Recognition of a Helical Surface on a GrpB Family Protein by a Minibinder

An exposed helix offers a binder little to enclose, so its nonpolar side chains must be covered without stranding the polar groups between them. On the GrpB family protein from Gloeocapsopsis, the site combined a helix bearing leucine, alanine and isoleucine with neighboring loops and a rim of polar residues. The starting binder was a helical protein of 64 residues.

Target sequence: MALLVSYQLTDSKVVPYNPKYPEIFQLVKALISIQLPNIEIEHIGSTAIPGIYAKPIIDILIPCSKQEFTDVLNKLKAIGFEDTPFANIPSDRPMLVARINFQQNFYNIHLHLTPEGSDVHLNNIFFREQLRQNPTLAQEYDRLKKAAVTFGIVEATAYNTYKSPFIQSVLQQRIS

Starting binder sequence: NELLEKLKELLKELAELSGFSEDYAEFSIKYFQKAMEDMDEEEQEEYLEFAMTIVYSIIAKKKQ

This is the structural model for those sequences.
């Protein structure tokens, strides 16, 4: 049985937090270490925040220099990651995808390369840590996402636009 | 664990072919130990066998 399998674009619903998400991340991190033993690998996005509703997608961030991007992408493909099926991915923030079969369930994996020290890198880490450390803030984000579902905001762009004011309000604290 | 030791030996071979440091296999094994800490024996065996198929595939390509 193969743990890491080809990505399938699926109908992803917002679901309750699965306490297995940290374990699934560790499984993928170990596989990455086969080719990239000394690289920073971060679990980001909503599945990295305990207790909140999210689409069940394991978002992974690898900060590295732009000069390393081609080499890192090739090494990730060697372990089973695939080119993203999504359009309009910025060339300075490449994305790969995979899917993991764990305990008879499939989880989509989105892997993002970012320039080390960039705003995208630091903002993702900061947002995660703020919500991990503040249950009230995490609950507010949770209610926002549930409300989006109730309002029928299901299309990815509309959903992301709907969430943006909350995300930006949190991120403004990093600069102050 | 017999499979974990076998994976370590495969990672040492990969390190030699890839020019990685002598410590590479040990670093990677620590990640696998962490990943498996809450798994039962059957799950660990399936996961380690899968990891070894990845390493075998990479080694084979480097020897072509």
């Amino acid at each position: 049985m193969a743990l890491l399998v080809s990505y399938q674009l699926t109908d992803s619903k917002v679901v309750p937090y699965n306490p297995k998400y940290p374990e699934i991340f560790q499984l993928v991190k170990a596989l990455i270490s086969i080719q990239l033993p000394n690289i920073e690998i971060e679990h980001i996005g909503s599945t990295a925040i305990p207790g909140i509703y999210a689409k069940p997608i394991i978002d992974i961030l690898i900060p590295c220099s732009k000069q390393e991007f081609t080499d890192v992408l090739n090494k990730l493909k060697a372990i089973g990651f695939e080119d993203t099926p999504f359009a309009n991915i910025p060339s300075d923030r490449p994305m790969l995808v995979a899917r993991i079969n764990f305990q008879q369930n499939f989880y989509n994996i989105h892997l993002h390369l970012t320039p080390e020290g960039s705003d995208v890198h630091l903002n993702n880490i900061f947002f995660r840590e703020q919500l991990r450390q503040n249950p009230t803030l995490a609950q507010e984000y949770d209610r926002l996402k549930k409300a989006a579902v109730t309002f029928g905001i299901v299309e990815a762009t509309a959903y992301n636009t709907y969430k943006s004011p909350f995300i930006q309000s949190v991120l403004q604290q990093r600069i102050s | 664990n017999e499979l974990l030791e076998k994976l370590k030996e495969l990672l040492k071979e990969l390190a030699e072919l890839s020019g990685f440091s002598e410590d590479y296999a040990e670093f990677s094994i620590k990640y696998f130990q962490k990943a498996m800490e809450d798994m039962d024996e059957e799950e660990q065996e399936e996961y380690l066998e899968f990891a070894m198929t990845i390493v075998y595939s990479i080694i084979a390509k480097k020897k072509q």

Binding was never measured, and all structures and effects described here came from a model that predicts structure. Each trial introduced mutations into the template, meaning the best binder so far, and was judged against it.

Trial 1, p.Met39Leu, changed a binder loop residue that lay against target Leu27 and Phe102. Predicted affinity increased, and the variant became the template. Leucine kept both contacts, and binder Glu46 reached target Met1. The less flexible side chain may have filled the same space at a lower cost in conformational freedom.

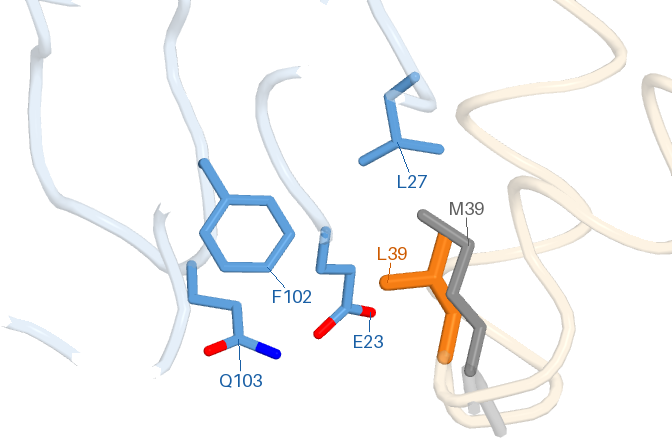
The p.Met39Leu site, with the old side chain in gray, the new one in orange, and target Glu23, Leu27, Phe102 and Gln103 in blue. Only one of the repeated predictions is pictured each time, with dashes for its possible hydrogen bonds; only those that persist from model to model count as bonds in the text.

Trial 2, p.Phe50Gly, removed a ring in the binder's third helix that covered target Leu3, Leu4 and Leu31. The mutation was computed to be strongly unfavorable. Glycine only grazed Leu3, and the binder shifted, its Phe32 leaving target Ala30 and Ile34. Lost nonpolar surface and a more flexible helix probably both contributed.

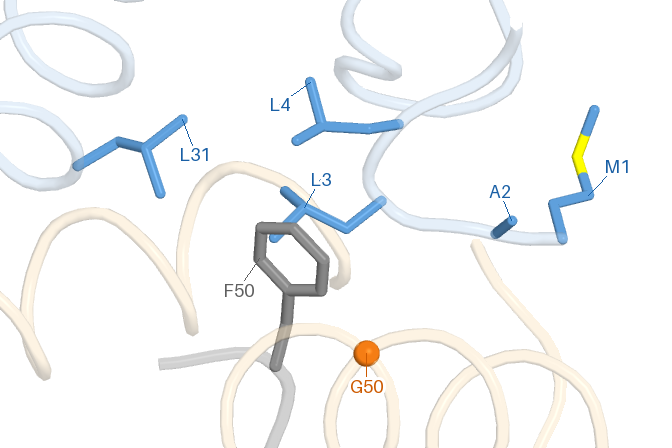
The p.Phe50Gly site with target Leu3, Leu4 and Leu31.

Trial 3, p.Phe27Lys, altered a residue in the binder's second helix that had no persistent target contact. It was predicted to be beneficial and joined Leu39 in the template. Lysine found no lasting partner either, and binder Glu46 lost target Met1, so the contacts did not explain the gain. A charged residue may simply have suited an exposed position.

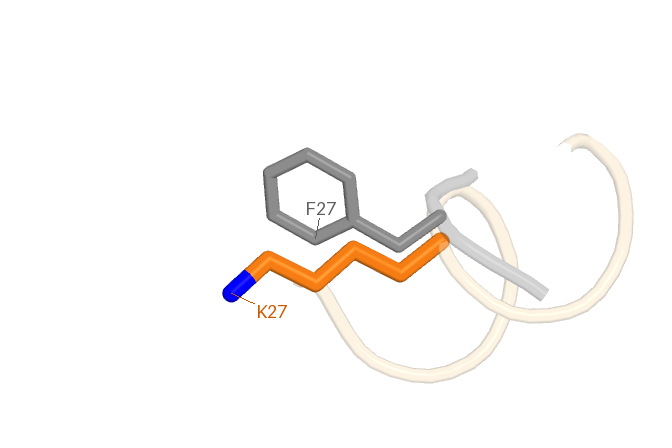
The p.Phe27Lys site, with no target residue near enough to draw.

In trial 4, p.Glu43Tyr replaced a third-helix glutamate that touched and hydrogen-bonded to target Gln103. Predicted affinity decreased sharply. The binder could not be placed reliably, perhaps because a bulky phenol could not reproduce the carboxylate's pairing with the glutamine amide.

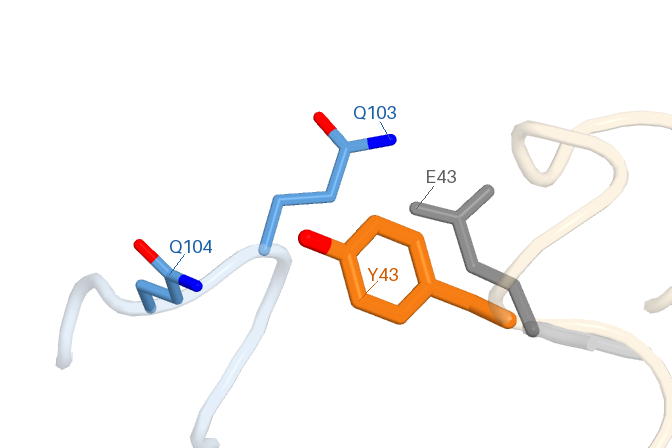
The p.Glu43Tyr variant on the template's pose, with target Gln103 and Gln104.

Trial 5, p.Phe50Leu, exchanged the ring over target Leu3, Leu4 and Leu31 for an aliphatic group. It was predicted to be roughly neutral, and Phe50 stayed. Leucine touched only Leu3, but binder Ile54 reached target Leu31 and binder Glu46 hydrogen-bonded to the backbone of target Met1. These additions may have offset the smaller side chain.

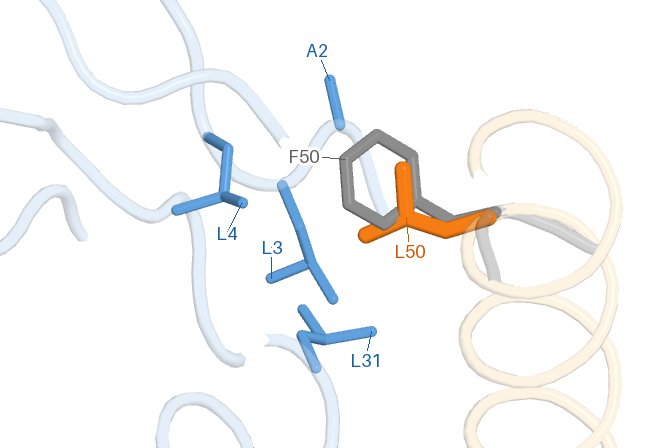
The p.Phe50Leu site with target Ala2, Leu3, Leu4 and Leu31.

Trial 6, p.Tyr47Glu, changed a third-helix tyrosine that rested on target Leu27 and Leu31 and hydrogen-bonded to the Leu27 backbone. Predicted affinity was much lower, and no dependable complex emerged. Stripping water from a carboxylate beside two leucines was probably costly.

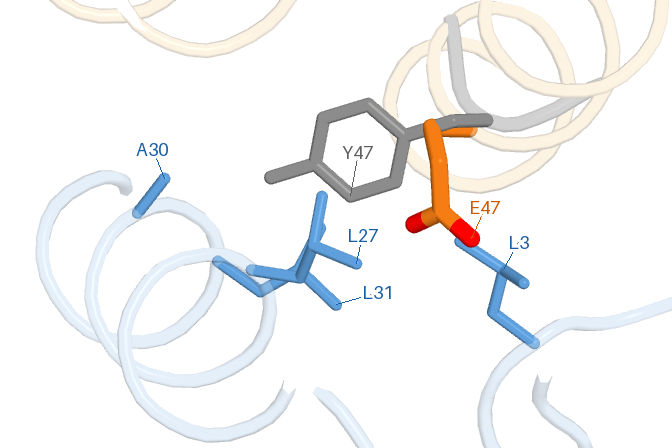
The p.Tyr47Glu variant on the template's pose, with target Leu27 and Leu31.

In trial 7, p.Phe32Trp enlarged a second-helix ring seated on target Ala30, Leu31 and Ile34. The change was computed to be unfavorable. Tryptophan kept those partners, added target Leu27 and hydrogen-bonded to the Ala30 backbone, but binder Leu39 lost both its contacts. Accommodating the indole apparently cost more elsewhere than it returned locally.

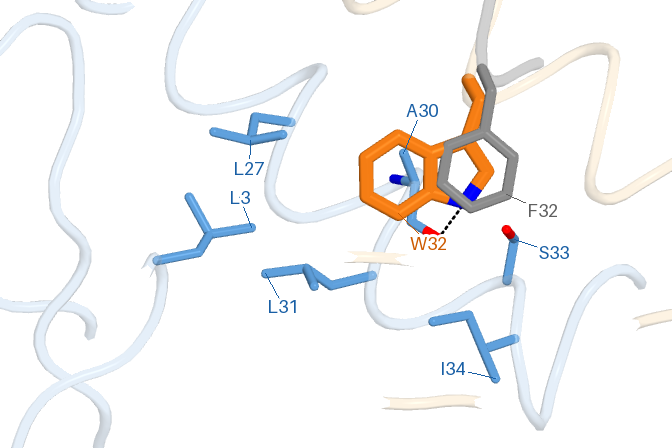
The p.Phe32Trp site with target Leu27, Ala30, Leu31 and Ile34.

Trial 8, p.Tyr47Lys, put a positive charge in place of the tyrosine on target Leu27 and Leu31. It was predicted to be strongly deleterious. Lysine touched target Leu3 and Leu27 and hydrogen-bonded to Asn101 but left Leu31, while binder Glu43 lost target Gln103. The amine's need for a polar partner may have rearranged this end of the interface.

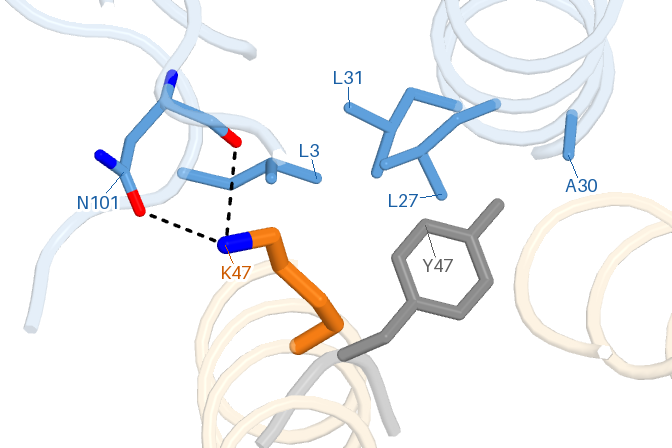
The p.Tyr47Lys site with target Leu3, Leu27, Leu31 and Asn101.

Trial 9, p.Phe32Tyr, added a hydroxyl to the ring contacting target Ala30, Leu31 and Ile34. A large decrease in predicted affinity followed, with no reliable binding geometry. Together with the tryptophan result, this suggested a snug nonpolar seat with little tolerance for extra size or polarity.

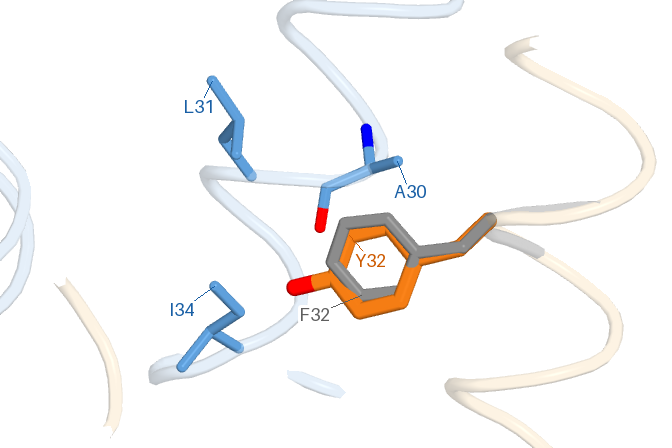
The p.Phe32Tyr variant on the template's pose, with target Ala30, Leu31 and Ile34.

In trial 10, p.Leu39Phe enlarged the loop residue bridging target Leu27 and Phe102. Predicted affinity was far lower. The ring retained only Phe102, and binder Tyr47 left target Leu31 and moved its hydrogen bond from the backbone of target Leu27 to that of Gln103. The added bulk seemed to displace neighboring contacts.

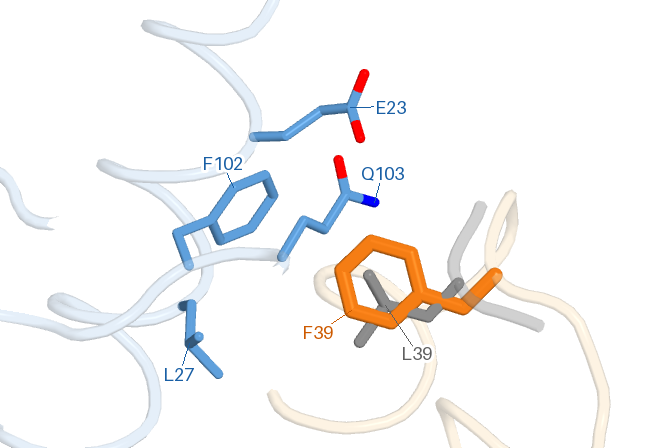
The p.Leu39Phe site with target Leu27, Phe102 and Gln103.

Trial 11, p.Phe32Ala + p.Ala35Met, redistributed bulk along the binder's second helix, where Phe32 met target Ala30, Leu31 and Ile34, and Ala35 met target Gln26 and Leu27. The pair was computed to be highly unfavorable and gave no trustworthy complex. A cavity at position 32 or crowding at 35 could have been responsible.

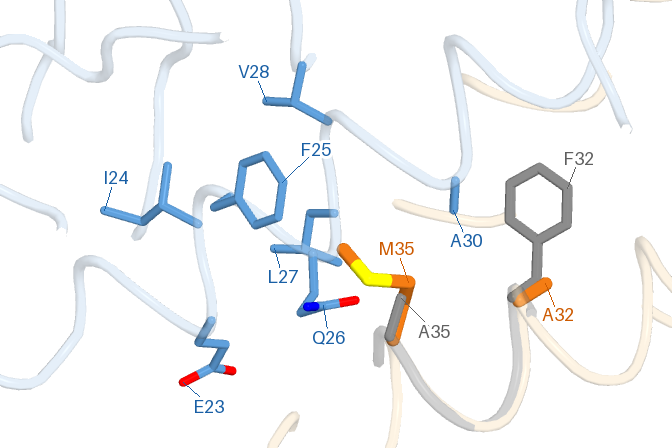
The p.Phe32Ala + p.Ala35Met variant on the template's pose, with target Gln26, Leu27 and Ala30.

Trial 12, p.Ile54Thr, placed a smaller, polar residue where the third helix met target Ile34 and Ile79. Predicted affinity decreased greatly. Threonine held only Ile79, and farther away binder Leu39 lost target Leu27 and binder Tyr47 lost target Leu31. Spanning both isoleucines probably helped keep the whole helix seated.

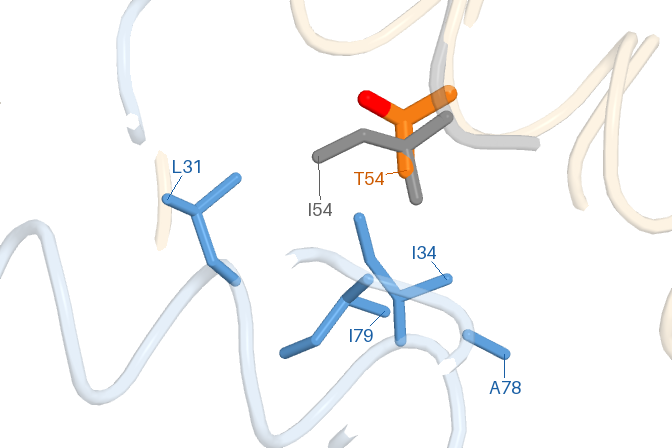
The p.Ile54Thr site with target Leu31, Ile34, Ala78 and Ile79.

In trial 13, p.Ile54Leu + p.Ile58Leu altered the branching of two side chains, the first touching target Ile34 and Ile79 and the second target Gln35. The combination was predicted to be severely deleterious, and the binder's placement became uncertain. Since leucine and isoleucine are isomers, shape presumably mattered, although neither mutation was tested alone.

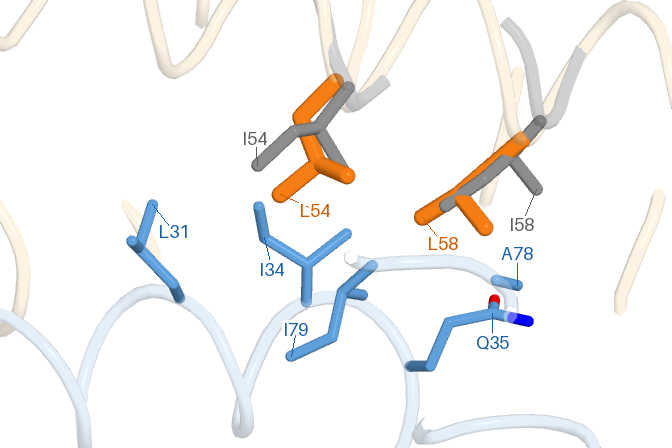
The p.Ile54Leu + p.Ile58Leu variant on the template's pose, with target Ile34, Gln35 and Ile79.

Trial 14, p.Leu39Ala, shortened the side chain lying against target Leu27 and Phe102. The mutation was computed to be very unfavorable. Alanine made no consistent contact, and binder Tyr47 lost target Leu31 and its hydrogen bond to Leu27. Given the phenylalanine result, position 39 appeared to need a nonpolar group of intermediate size.

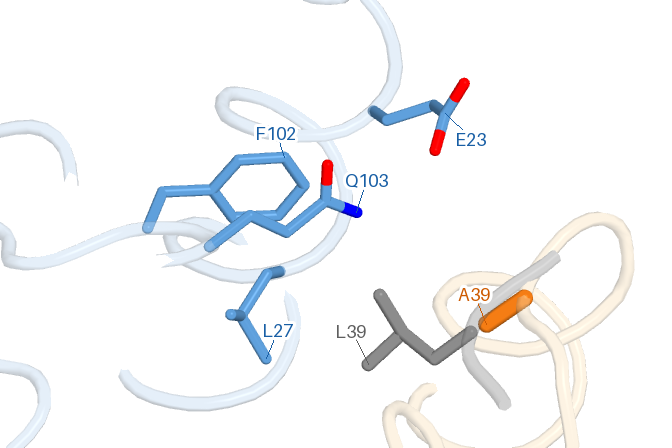
The p.Leu39Ala site with target Leu27 and Phe102.

Trial 15, p.Ala51Gln, lengthened a third-helix residue that just brushed target Leu31 and Ile34. Predicted affinity was much lower, and no bound arrangement was well defined. The alanine's light contact may have marked a tight space, unsuited to a long polar side chain.

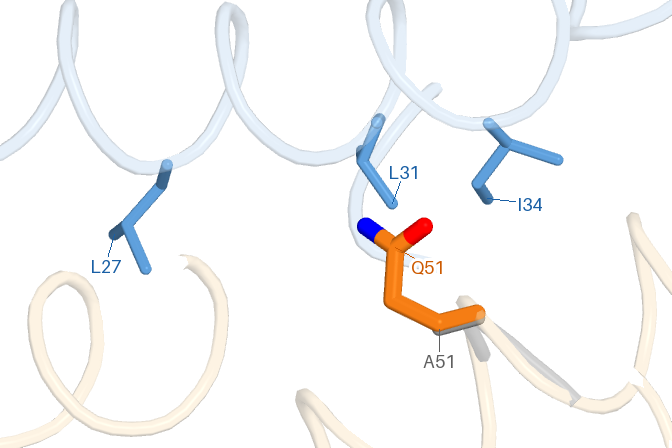
The p.Ala51Gln variant on the template's pose, with target Leu27, Leu31 and Ile34.

In trial 16, p.Phe20Asn + p.Tyr47Asp replaced a loop ring touching target Pro37 and the tyrosine on target Leu27 and Leu31. The pair was predicted to be strongly deleterious, leaving no credible pose. This agreed with the other charged substitutions at position 47, though the loss of binder Phe20 may also have counted.

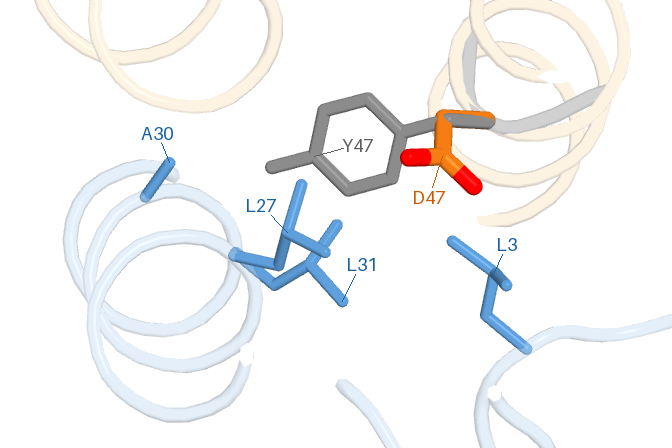
The p.Tyr47Asp site overlaid on the template's pose, with target Leu27 and Leu31.

Trial 17, p.Ala35Gly + p.Phe50Leu, removed the methyl facing target Gln26 and Leu27 and reduced the side chain over target Leu3, Leu4 and Leu31. Predicted affinity decreased steeply. Glycine scarcely reached the target, Leu50 kept only Leu3, and binder Leu39 lost target Leu27. Because p.Phe50Leu alone had been about neutral, the glycine was the likely cause, by itself or in combination, through poorer packing or a less stable helix.

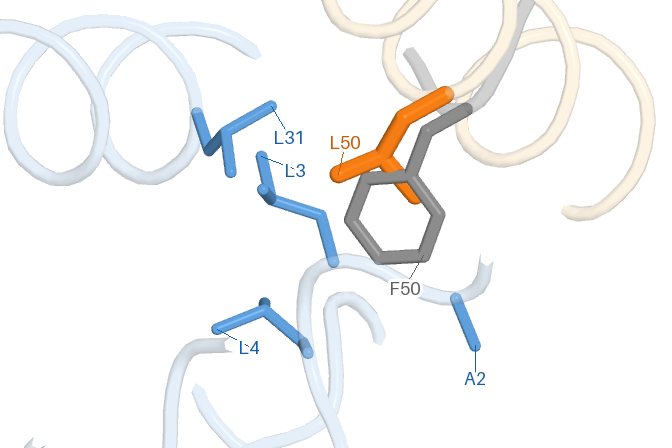
The p.Phe50Leu site in the double variant, with target Leu3, Leu4 and Leu31.

Trial 18 introduced p.Ser28Val + p.Tyr47Leu. Binder Ser28, in the second helix, had hydrogen-bonded to target Ser33 at the start but had no stable contact in the template, while Tyr47 still touched target Leu27 and Leu31 and bonded to the Leu27 backbone. Predicted affinity was higher, and both mutations were kept. Valine lay against target Ser33 and Ile34, and leucine retained only the nonpolar contact with Leu27. Binder Lys27, Lys34 and Asp38 gained contacts with target Asn38, Gln26 and Glu23, respectively, while binder Leu39 lost target Leu27. Neither mutation could be credited alone, but the tyrosine's hydrogen bond appeared dispensable in this setting.

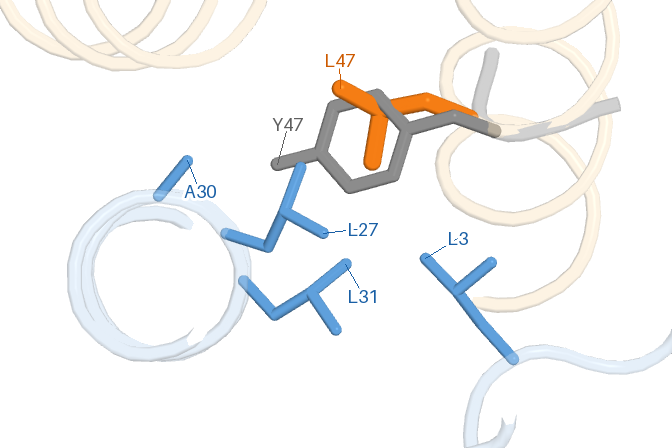
The p.Tyr47Leu site with target Leu3, Leu27, Ala30 and Leu31.

The best design overall carried p.Phe27Lys + p.Ser28Val + p.Met39Leu + p.Tyr47Leu, and its predicted affinity was far higher than that of the starting binder.

Final binder sequence: NELLEKLKELLKELAELSGFSEDYAEKVIKYFQKAMEDLDEEEQEELLEFAMTIVYSIIAKKKQ

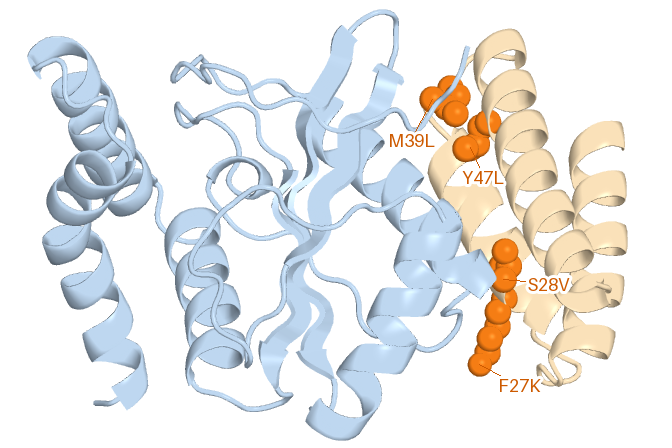
The final complex, with the target in pale blue, the binder in pale orange and the side chains that differ from the start as orange spheres.

The predictions favored a closely fitted nonpolar face over target Leu27, Ala30, Leu31 and Ile34. On the binder, this meant phenylalanine at position 32, alanines at 35 and 51, isoleucines at 54 and 58, and phenylalanine or leucine at 50. Position 47 suited an uncharged, hydrophobic residue, either tyrosine or, with valine at 28, leucine. At the margins, the preferred residues were leucine at 39 against target Phe102, glutamate at 43 paired with target Gln103, and lysine at 27. The predictions argued against charge at 47, larger or more polar rings at 32, alanine or phenylalanine at 39, tyrosine at 43, polar residues at 51 and 54, and glycine in the contacting helices.